# Fitting a nanobody to a ParE-like toxin

The target is a ParE-like toxin domain protein from Bacillota, part of a type II bacterial toxin-antitoxin system. The site spans its N-terminal strand and the helices that follow, mixing hydrophobic side chains with charged ones.

Target sequence: MYELVVLNSAAKQLSKFDKPVRNKIIAVLGEIAANPFIGDRLKGDLATLYSYHLKAAGVEYRIAYQIKEQEVVVIVM

Starting nanobody: QLQLVESGGGLVQAGGSMRLSCAASRNIEDLQMGWHRQAPGKQRELVAKILGDTTYYADSVKGRFTISRDNTKNTVYLQMNSLKVEDTAVYYCAAYDLLEIEHYWGQGTQVTVSS

Folding the sequences together gives this model.
Amino acid sequence: MYELVVLNSAAKQLSKFDKPVRNKIIAVLGEIAANPFIGDRLKGDLATLYSYHLKAAGVEYRIAYQIKEQEVVVIVM
Amino acid sequence: QLQLVESGGGLVQAGGSMRLSCAASRNIEDLQMGWHRQAPGKQRELVAKILGDTTYYADSVKGRFTISRDNTKNTVYLQMNSLKVEDTAVYYCAAYDLLEIEHYWGQGTQVTVSS
């Protein structure tokens, strides 16, 4: 399992979601940390950048993250 | 702002079982909770962690230890079965607050496994 590193801007976004949405995102972060390759790899110069797509409360969300060594660095949600 | 207090440690014979508890001073629902241990002369190592419903265990404890939590009691548990002398260590409760980007540690509880 990879270590989860959440950047300050991502933490700010996370804190602003309603609790049901936040809880679903947190659960997905657990799944990504367990297997970060379940997301979509972005092409071109962004080969180390991944995007995971989820739907919560009828709204589409994306989680952008990088895989670095033994860490998953969460950038944007 | 988050206090963690471990309990349940002590002396146990090899092959025995023990359950550690970690009481948090506030709700832990949004936190990554974990247990680490440090044996004499060794570096602190991760034993188990939980975020949402996802758990992780170090290879040395898989199948023997179980991490769980009760959000209504703000408490995390480590059930340790089939204990070995090698499990002797100080066990620390840890929390990672993803919203504040902060790590918190308890004071530790001693677990001693005698042969």

All structures and binding effects here are computed, and none is measured. Numbering runs sequentially along each chain, without an antibody scheme.

The nanobody's CDR1 loop meets the target's Lys19 and Arg22, CDR2 sits against a helix and the N-terminus, and CDR3 covers the surface around target Val6 and Leu14. Each variant is built on the best design so far, the current lead, beginning with the starting nanobody.

## CDR2 and its neighbors

Would ordering threonine 54 to serine, tyrosine 56 to alanine and tyrosine 96 to asparagine give a better binder? No, a worse one is predicted. In the current lead, Thr54 rests on target Gly30, Tyr56 on target Met1, and Tyr96 grazes the strand. Smaller side chains may give up that packing, but the variant cannot be placed reliably.

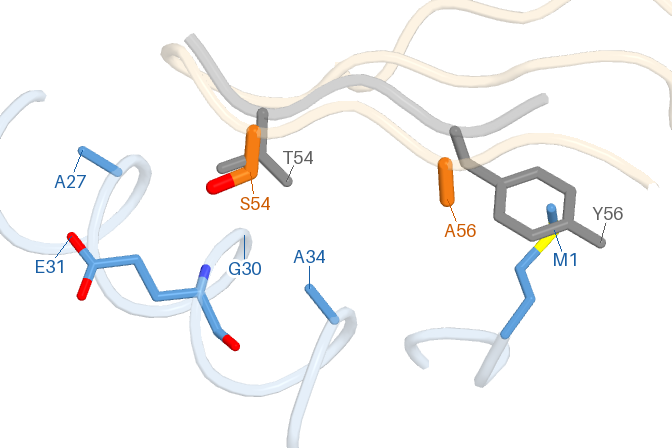
Threonine 54 to serine and tyrosine 56 to alanine near target Met1 and Gly30, with old side chains gray, new ones orange and target residues blue. These views use one predicted model apiece and draw its polar contacts as dashes; the text goes by what most predictions agree on, which may be fewer bonds.

Should leucine 51 to phenylalanine with threonine 55 to serine count as a gain in binding? No, the pair is predicted to lose binding. Binder Leu51 nestles against target Ile26, Leu29 and Gly30, while binder Thr55 only brushes target Met1. A rigid ring may fit that helix poorly, though the new pose is uncertain.

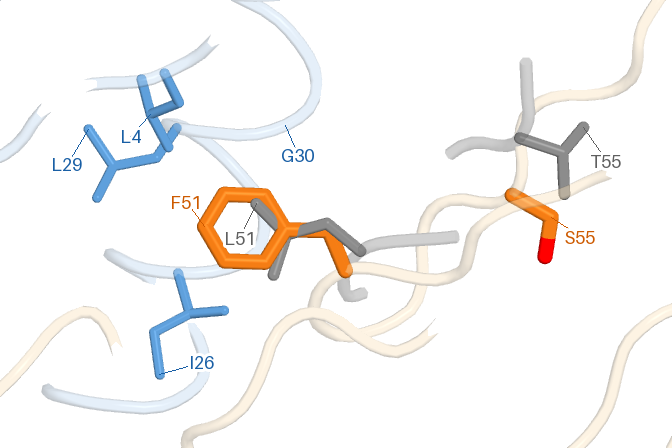
Leucine 51 to phenylalanine and threonine 55 to serine, with target Ile26, Leu29 and Gly30.

Is binding preserved, improved or reduced following leucine 51 to phenylalanine, threonine 54 to leucine and tyrosine 56 to phenylalanine? Reduced, by prediction. No dependable pose emerges. Two of these replacements add bulk beside target Gly30, so crowding is a plausible cause.

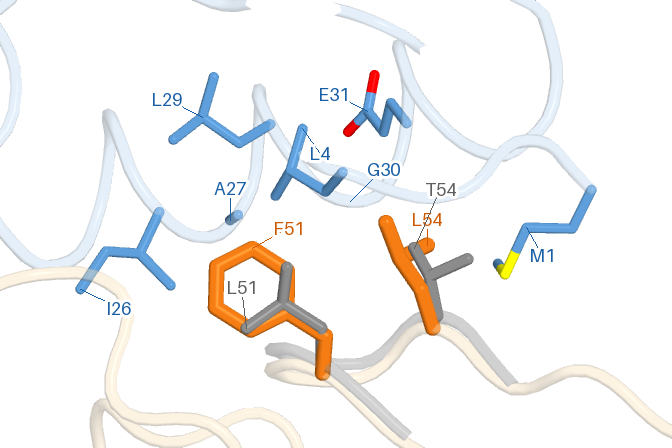
Threonine 54 to leucine and leucine 51 to phenylalanine, overlaid on the earlier pose near target Ile26 and Gly30.

Is glutamate 29 to asparagine with threonine 55 to isoleucine an improvement? No, it is a predicted step backward. Binder Glu29 forms a salt bridge with target Lys19 and a hydrogen bond with target Asn23, whereas position 55 is peripheral. Neutral asparagine cannot keep the salt bridge, which may matter, although its contacts are unresolved.

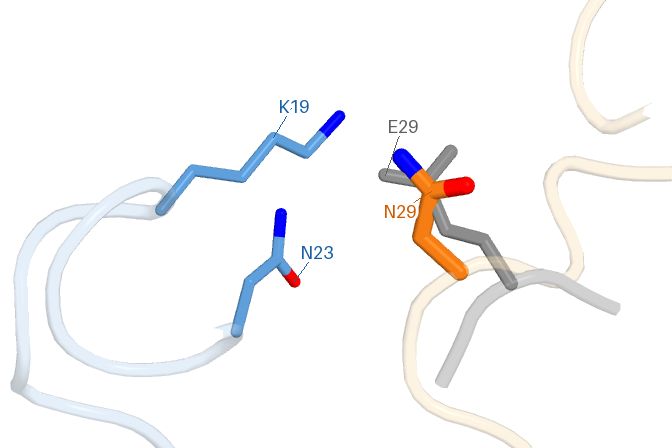
Glutamate 29 to asparagine beside target Lys19 and Asn23.

Would leucine 51 to arginine alone make a better binder? No, the prediction is worse. The variant has no convincing placement, perhaps because a charge is costly to bury against target Ile26 and Leu29, where leucine supplies a compact hydrophobic surface.

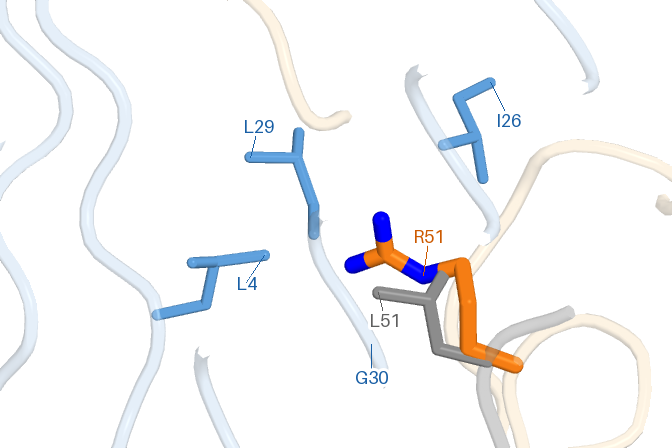
Leucine 51 to arginine, overlaid on the earlier pose near target Ile26, Leu29 and Gly30.

Does lysine 49 to glutamine with tyrosine 96 to isoleucine gain binding? No, modelled binding falls. Binder Lys49 lies against target Met1 and pairs with target Glu3. Glutamine removes that charge, but with the ring at 96 also gone and the pose unclear, neither replacement can be singled out.

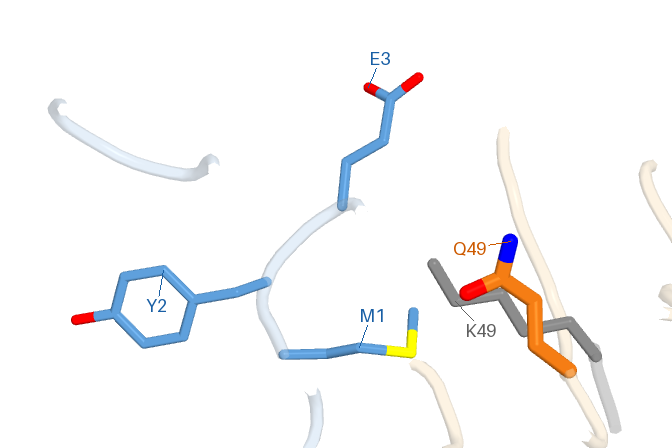
Lysine 49 to glutamine beside target Met1, Tyr2 and Glu3.

## CDR3 along the strand and first helix

Does isoleucine 101 to proline preserve, improve or reduce binding? It greatly improves predicted binding, and this variant becomes the current lead. Proline touches target Val6 and Ala11 as isoleucine does, and binder Glu29 loses its hydrogen bond to target Asn23, so these contacts do not explain the gain. Proline restricts the backbone and may hold CDR3 in a suitable shape.

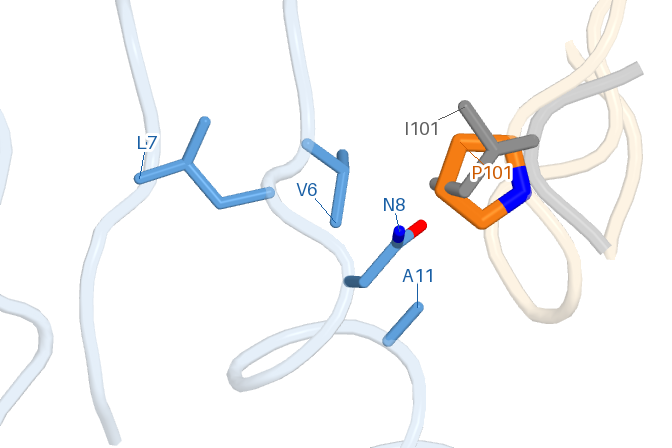
Isoleucine 101 to proline beside target Val6 and Ala11.

Do aspartate 53 to glycine, threonine 54 to serine and leucine 99 to arginine improve on the current lead? No, they are a computed setback. Position 53 makes no lasting contact, and Ser54 stays on target Gly30. Arg99 keeps leucine's neighbors but brings positive charge close to target Arg22, a likely repulsion. Binder Pro101 also loses its packing, and binder Tyr96 its hydrogen bond to the strand.

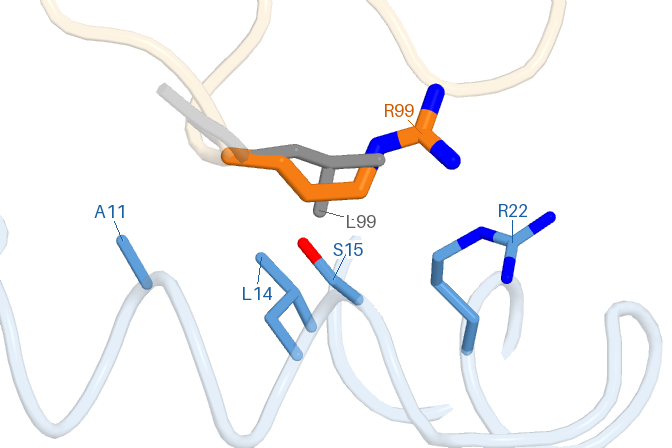
Leucine 99 to arginine among target Leu14, Ser15 and Arg22.

Would ordering lysine 49 to glycine with tyrosine 96 to leucine give a better binder? No, a far worse one is expected. In the current lead, Tyr96 lies against target Val5 and hydrogen bonds to the backbone of target Val6. Leucine's side chain cannot hydrogen bond, and glycine cannot pair with target Glu3. Either loss could explain why no credible pose appears.

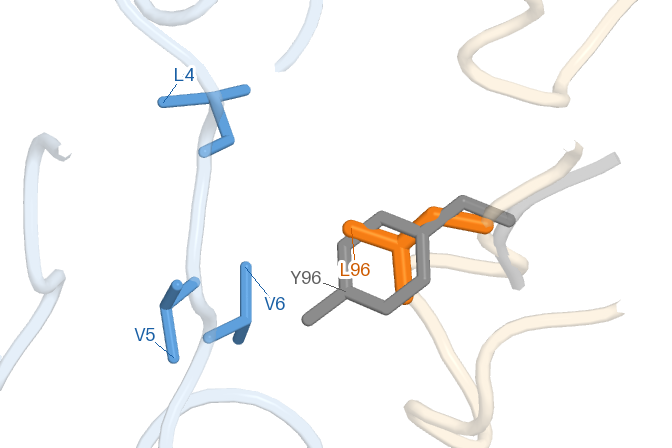
Tyrosine 96 to leucine beside target Leu4, Val5 and Val6.

Should threonine 54 to serine, tyrosine 96 to phenylalanine and histidine 103 to tryptophan be considered a gain? No, predicted binding drops sharply. Ser54 trades a hydrogen bond to target Glu31 for one to the neighboring backbone, and Trp103 reaches target Glu3. Phe96, however, only skims the strand and loses the bond to target Val6. That suggests tyrosine's hydroxyl matters, though packing also slips at binder Leu51 and Pro101.

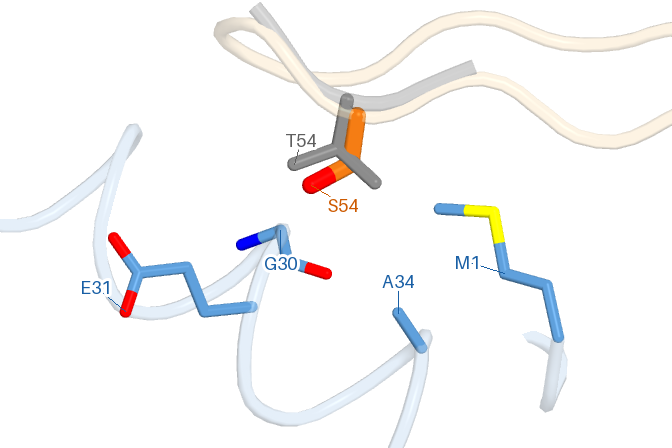
Threonine 54 to serine near target Gly30 and Glu31.

How does binding fare after glutamate 29 to aspartate, leucine 98 to phenylalanine and leucine 99 to valine? It is greatly reduced in the model. Asp29 touches target Lys19 without a salt bridge, Phe98 adds contact with target Leu4, and the shorter Val99 no longer reaches target Arg22. Binder Tyr96 and Pro101 lose their hold on target Val6, suggesting that the loop sits less well.

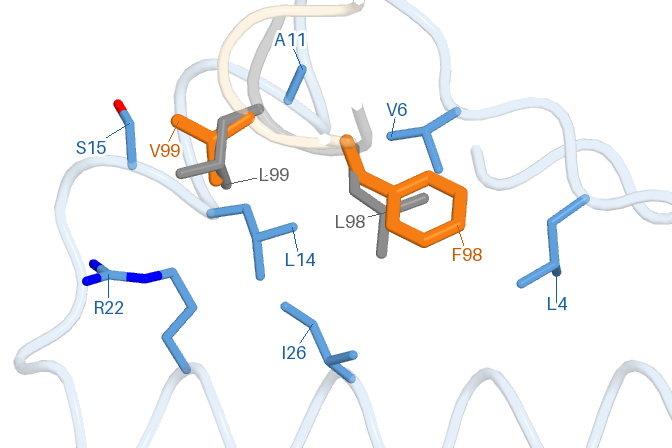
Leucine 98 to phenylalanine and leucine 99 to valine near target Val6, Leu14 and Arg22.

Are tyrosine 56 to arginine, tyrosine 96 to lysine and leucine 98 to tyrosine an improvement? No, they are a large predicted step backward. The original residues meet target Met1, Val5 and Val6, respectively. Lysine and a bulky ring may suit the two valines poorly, but without a trustworthy pose the cause stays open.

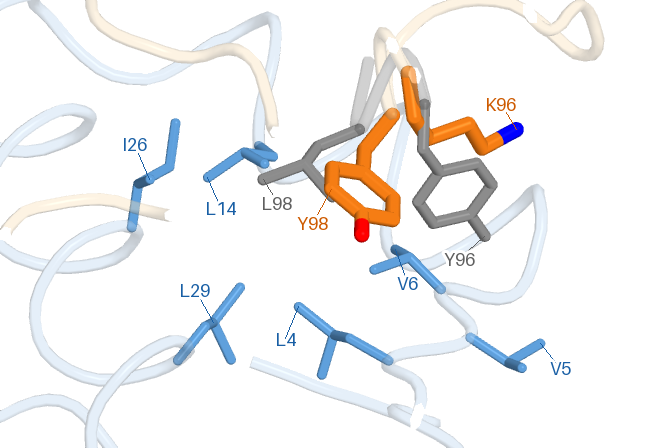
Leucine 98 to tyrosine and tyrosine 96 to lysine near target Leu4, Val5 and Val6.

## Around the target's N-terminus

Would glutamate 29 to aspartate with tyrosine 56 to methionine give a better binder? Yes, a better one is predicted, and both enter the current lead. Flexible Met56 keeps contact with target Met1 and adds target Ala33 and Ala34, while Asp29 both packs and pairs with target Lys19. Binder Asp30, Leu46 and Lys49 gain contacts too, so the benefit may be shared.

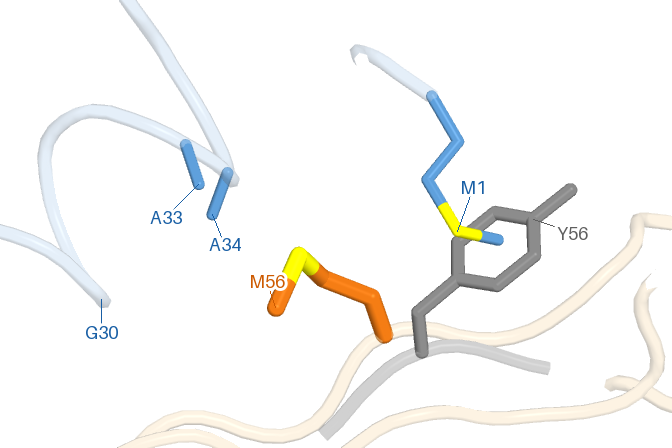
Tyrosine 56 to methionine among target Met1, Ala33 and Ala34.

Is tyrosine 96 to tryptophan a gain-of-binding replacement? No, it brings a large computed loss. The variant has no reliable pose. The larger ring probably cannot reproduce tyrosine's fit against target Val5 and its hydrogen bond to target Val6, so being aromatic seems insufficient here.

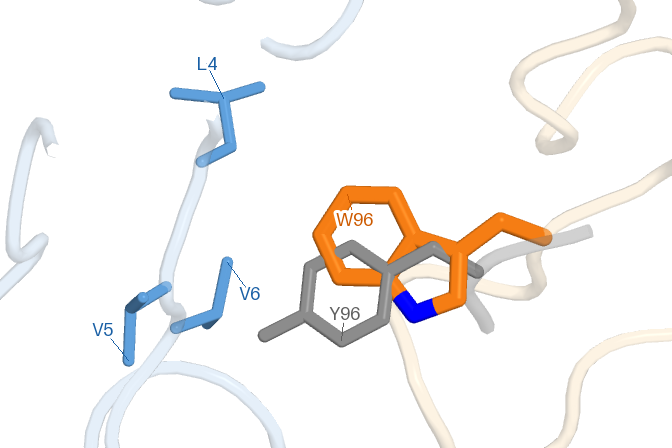
Tyrosine 96 to tryptophan beside target Leu4, Val5 and Val6.

Is binding preserved, improved or reduced following glutamine 32 to aspartate, threonine 54 to serine and methionine 56 to arginine? Improved, by prediction, and all three join the current lead. Ser54 and Arg56 keep their predecessors' packing and add hydrogen bonds to the target backbone at Glu31 and Tyr2, respectively. Binder Lys49 exchanges its contacts with target Met1 and Tyr2 for a salt bridge to target Glu3. These gains may offset placing binder Asp32 near that same negative charge.

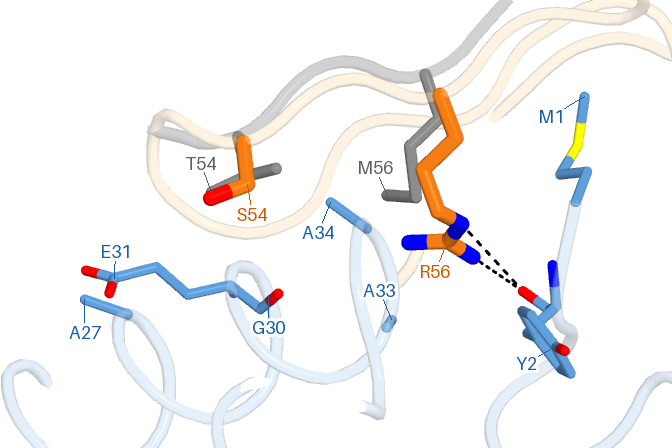
Methionine 56 to arginine and threonine 54 to serine near target Met1, Tyr2, Gly30 and Glu31.

Do aspartate 32 to tryptophan, lysine 49 to arginine and proline 101 to isoleucine beat the current lead? No, they are predicted to be far worse. Two larger side chains arrive near target Glu3, and the proline on target Val6 and Ala11 is removed. Undoing that helpful replacement probably contributes, though the complex is too uncertain to tell.

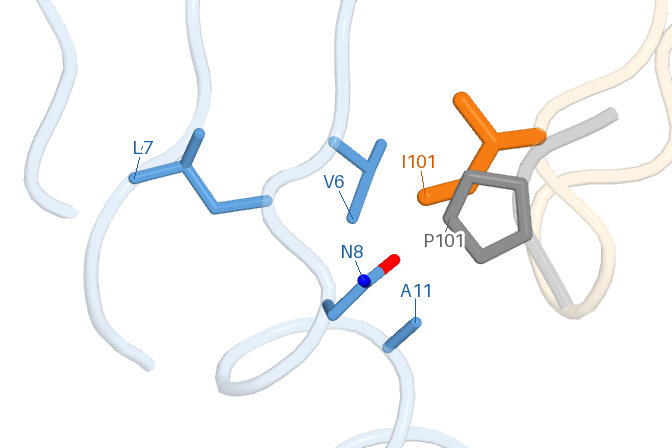
Proline 101 to isoleucine beside target Val6 and Ala11.

Would ordering threonine 55 to phenylalanine with arginine 56 to valine give a better binder? No, a worse one is expected. Phe55 finds no stable contact. Val56 still touches target Met1 and Ala34 but loses target Ala33 and the backbone bond to target Tyr2, consistent with a short, nonpolar side chain.

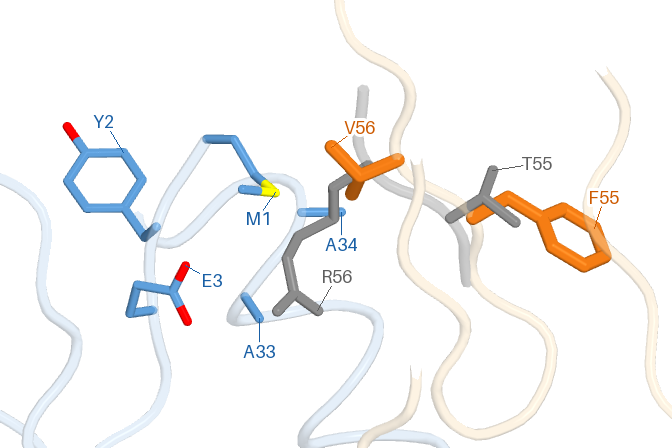
Arginine 56 to valine and threonine 55 to phenylalanine near target Met1, Tyr2, Ala33 and Ala34.

Should aspartate 32 to asparagine be considered a gain in binding? No, predicted binding falls steeply. Removing a negative charge near target Glu3 looks helpful, yet no believable pose remains. The contacts do not explain this, especially as earlier leads manage with neutral glutamine here.

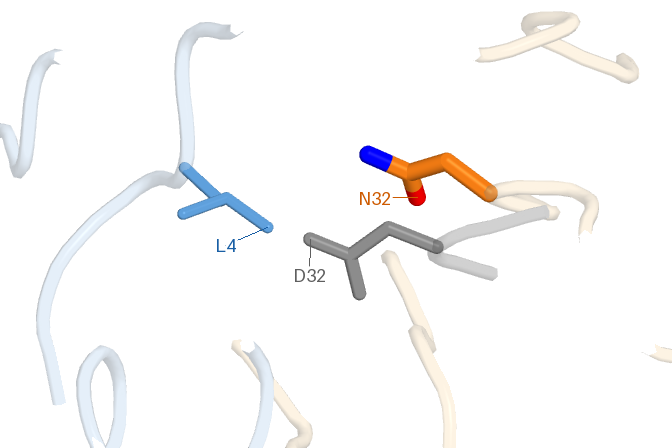
Aspartate 32 to asparagine near target Leu4.

## The interface as a whole

The best design is the variant that brings in Asp32, Ser54 and Arg56, carrying Asp29 and Pro101 from earlier leads. Its predicted binding is far better than the starting nanobody's, and its interface is modelled with confidence.

Its sequence: QLQLVESGGGLVQAGGSMRLSCAASRNIDDLDMGWHRQAPGKQRELVAKILGDSTRYADSVKGRFTISRDNTKNTVYLQMNSLKVEDTAVYYCAAYDLLEPEHYWGQGTQVTVSS

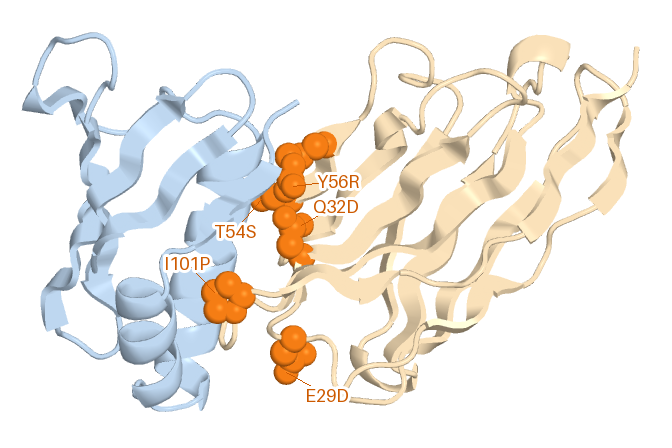
The whole final complex, with the target pale blue, the binder pale orange and side chains that differ from the start as orange spheres.

The predictions favor a closely fitted hydrophobic center. In the binder, that means Leu51 against the second helix, leucines at 98 and 99 on the helical surfaces, and Tyr96 packing along the strand while bonding to its backbone. Proline at 101, over target Val6 and Ala11, has the clearest individual benefit.

Around that center, they favor acidic residues at binder positions 29 and 30 facing target Lys19 and Arg22, and lysine at 49 facing target Glu3. A small hydroxyl side chain at 54 and a long one at 56 that can pack and hydrogen bond also do well, though only tested in combinations. Aspartate is strongly preferred to asparagine at 32, for unclear reasons.

The predictions argue most directly against arginine at binder position 51 and tryptophan at 96. Combined variants also caution against a ring at 51, other replacements of Tyr96, loss of charge at 29 or 49, and positive charge beside target Arg22.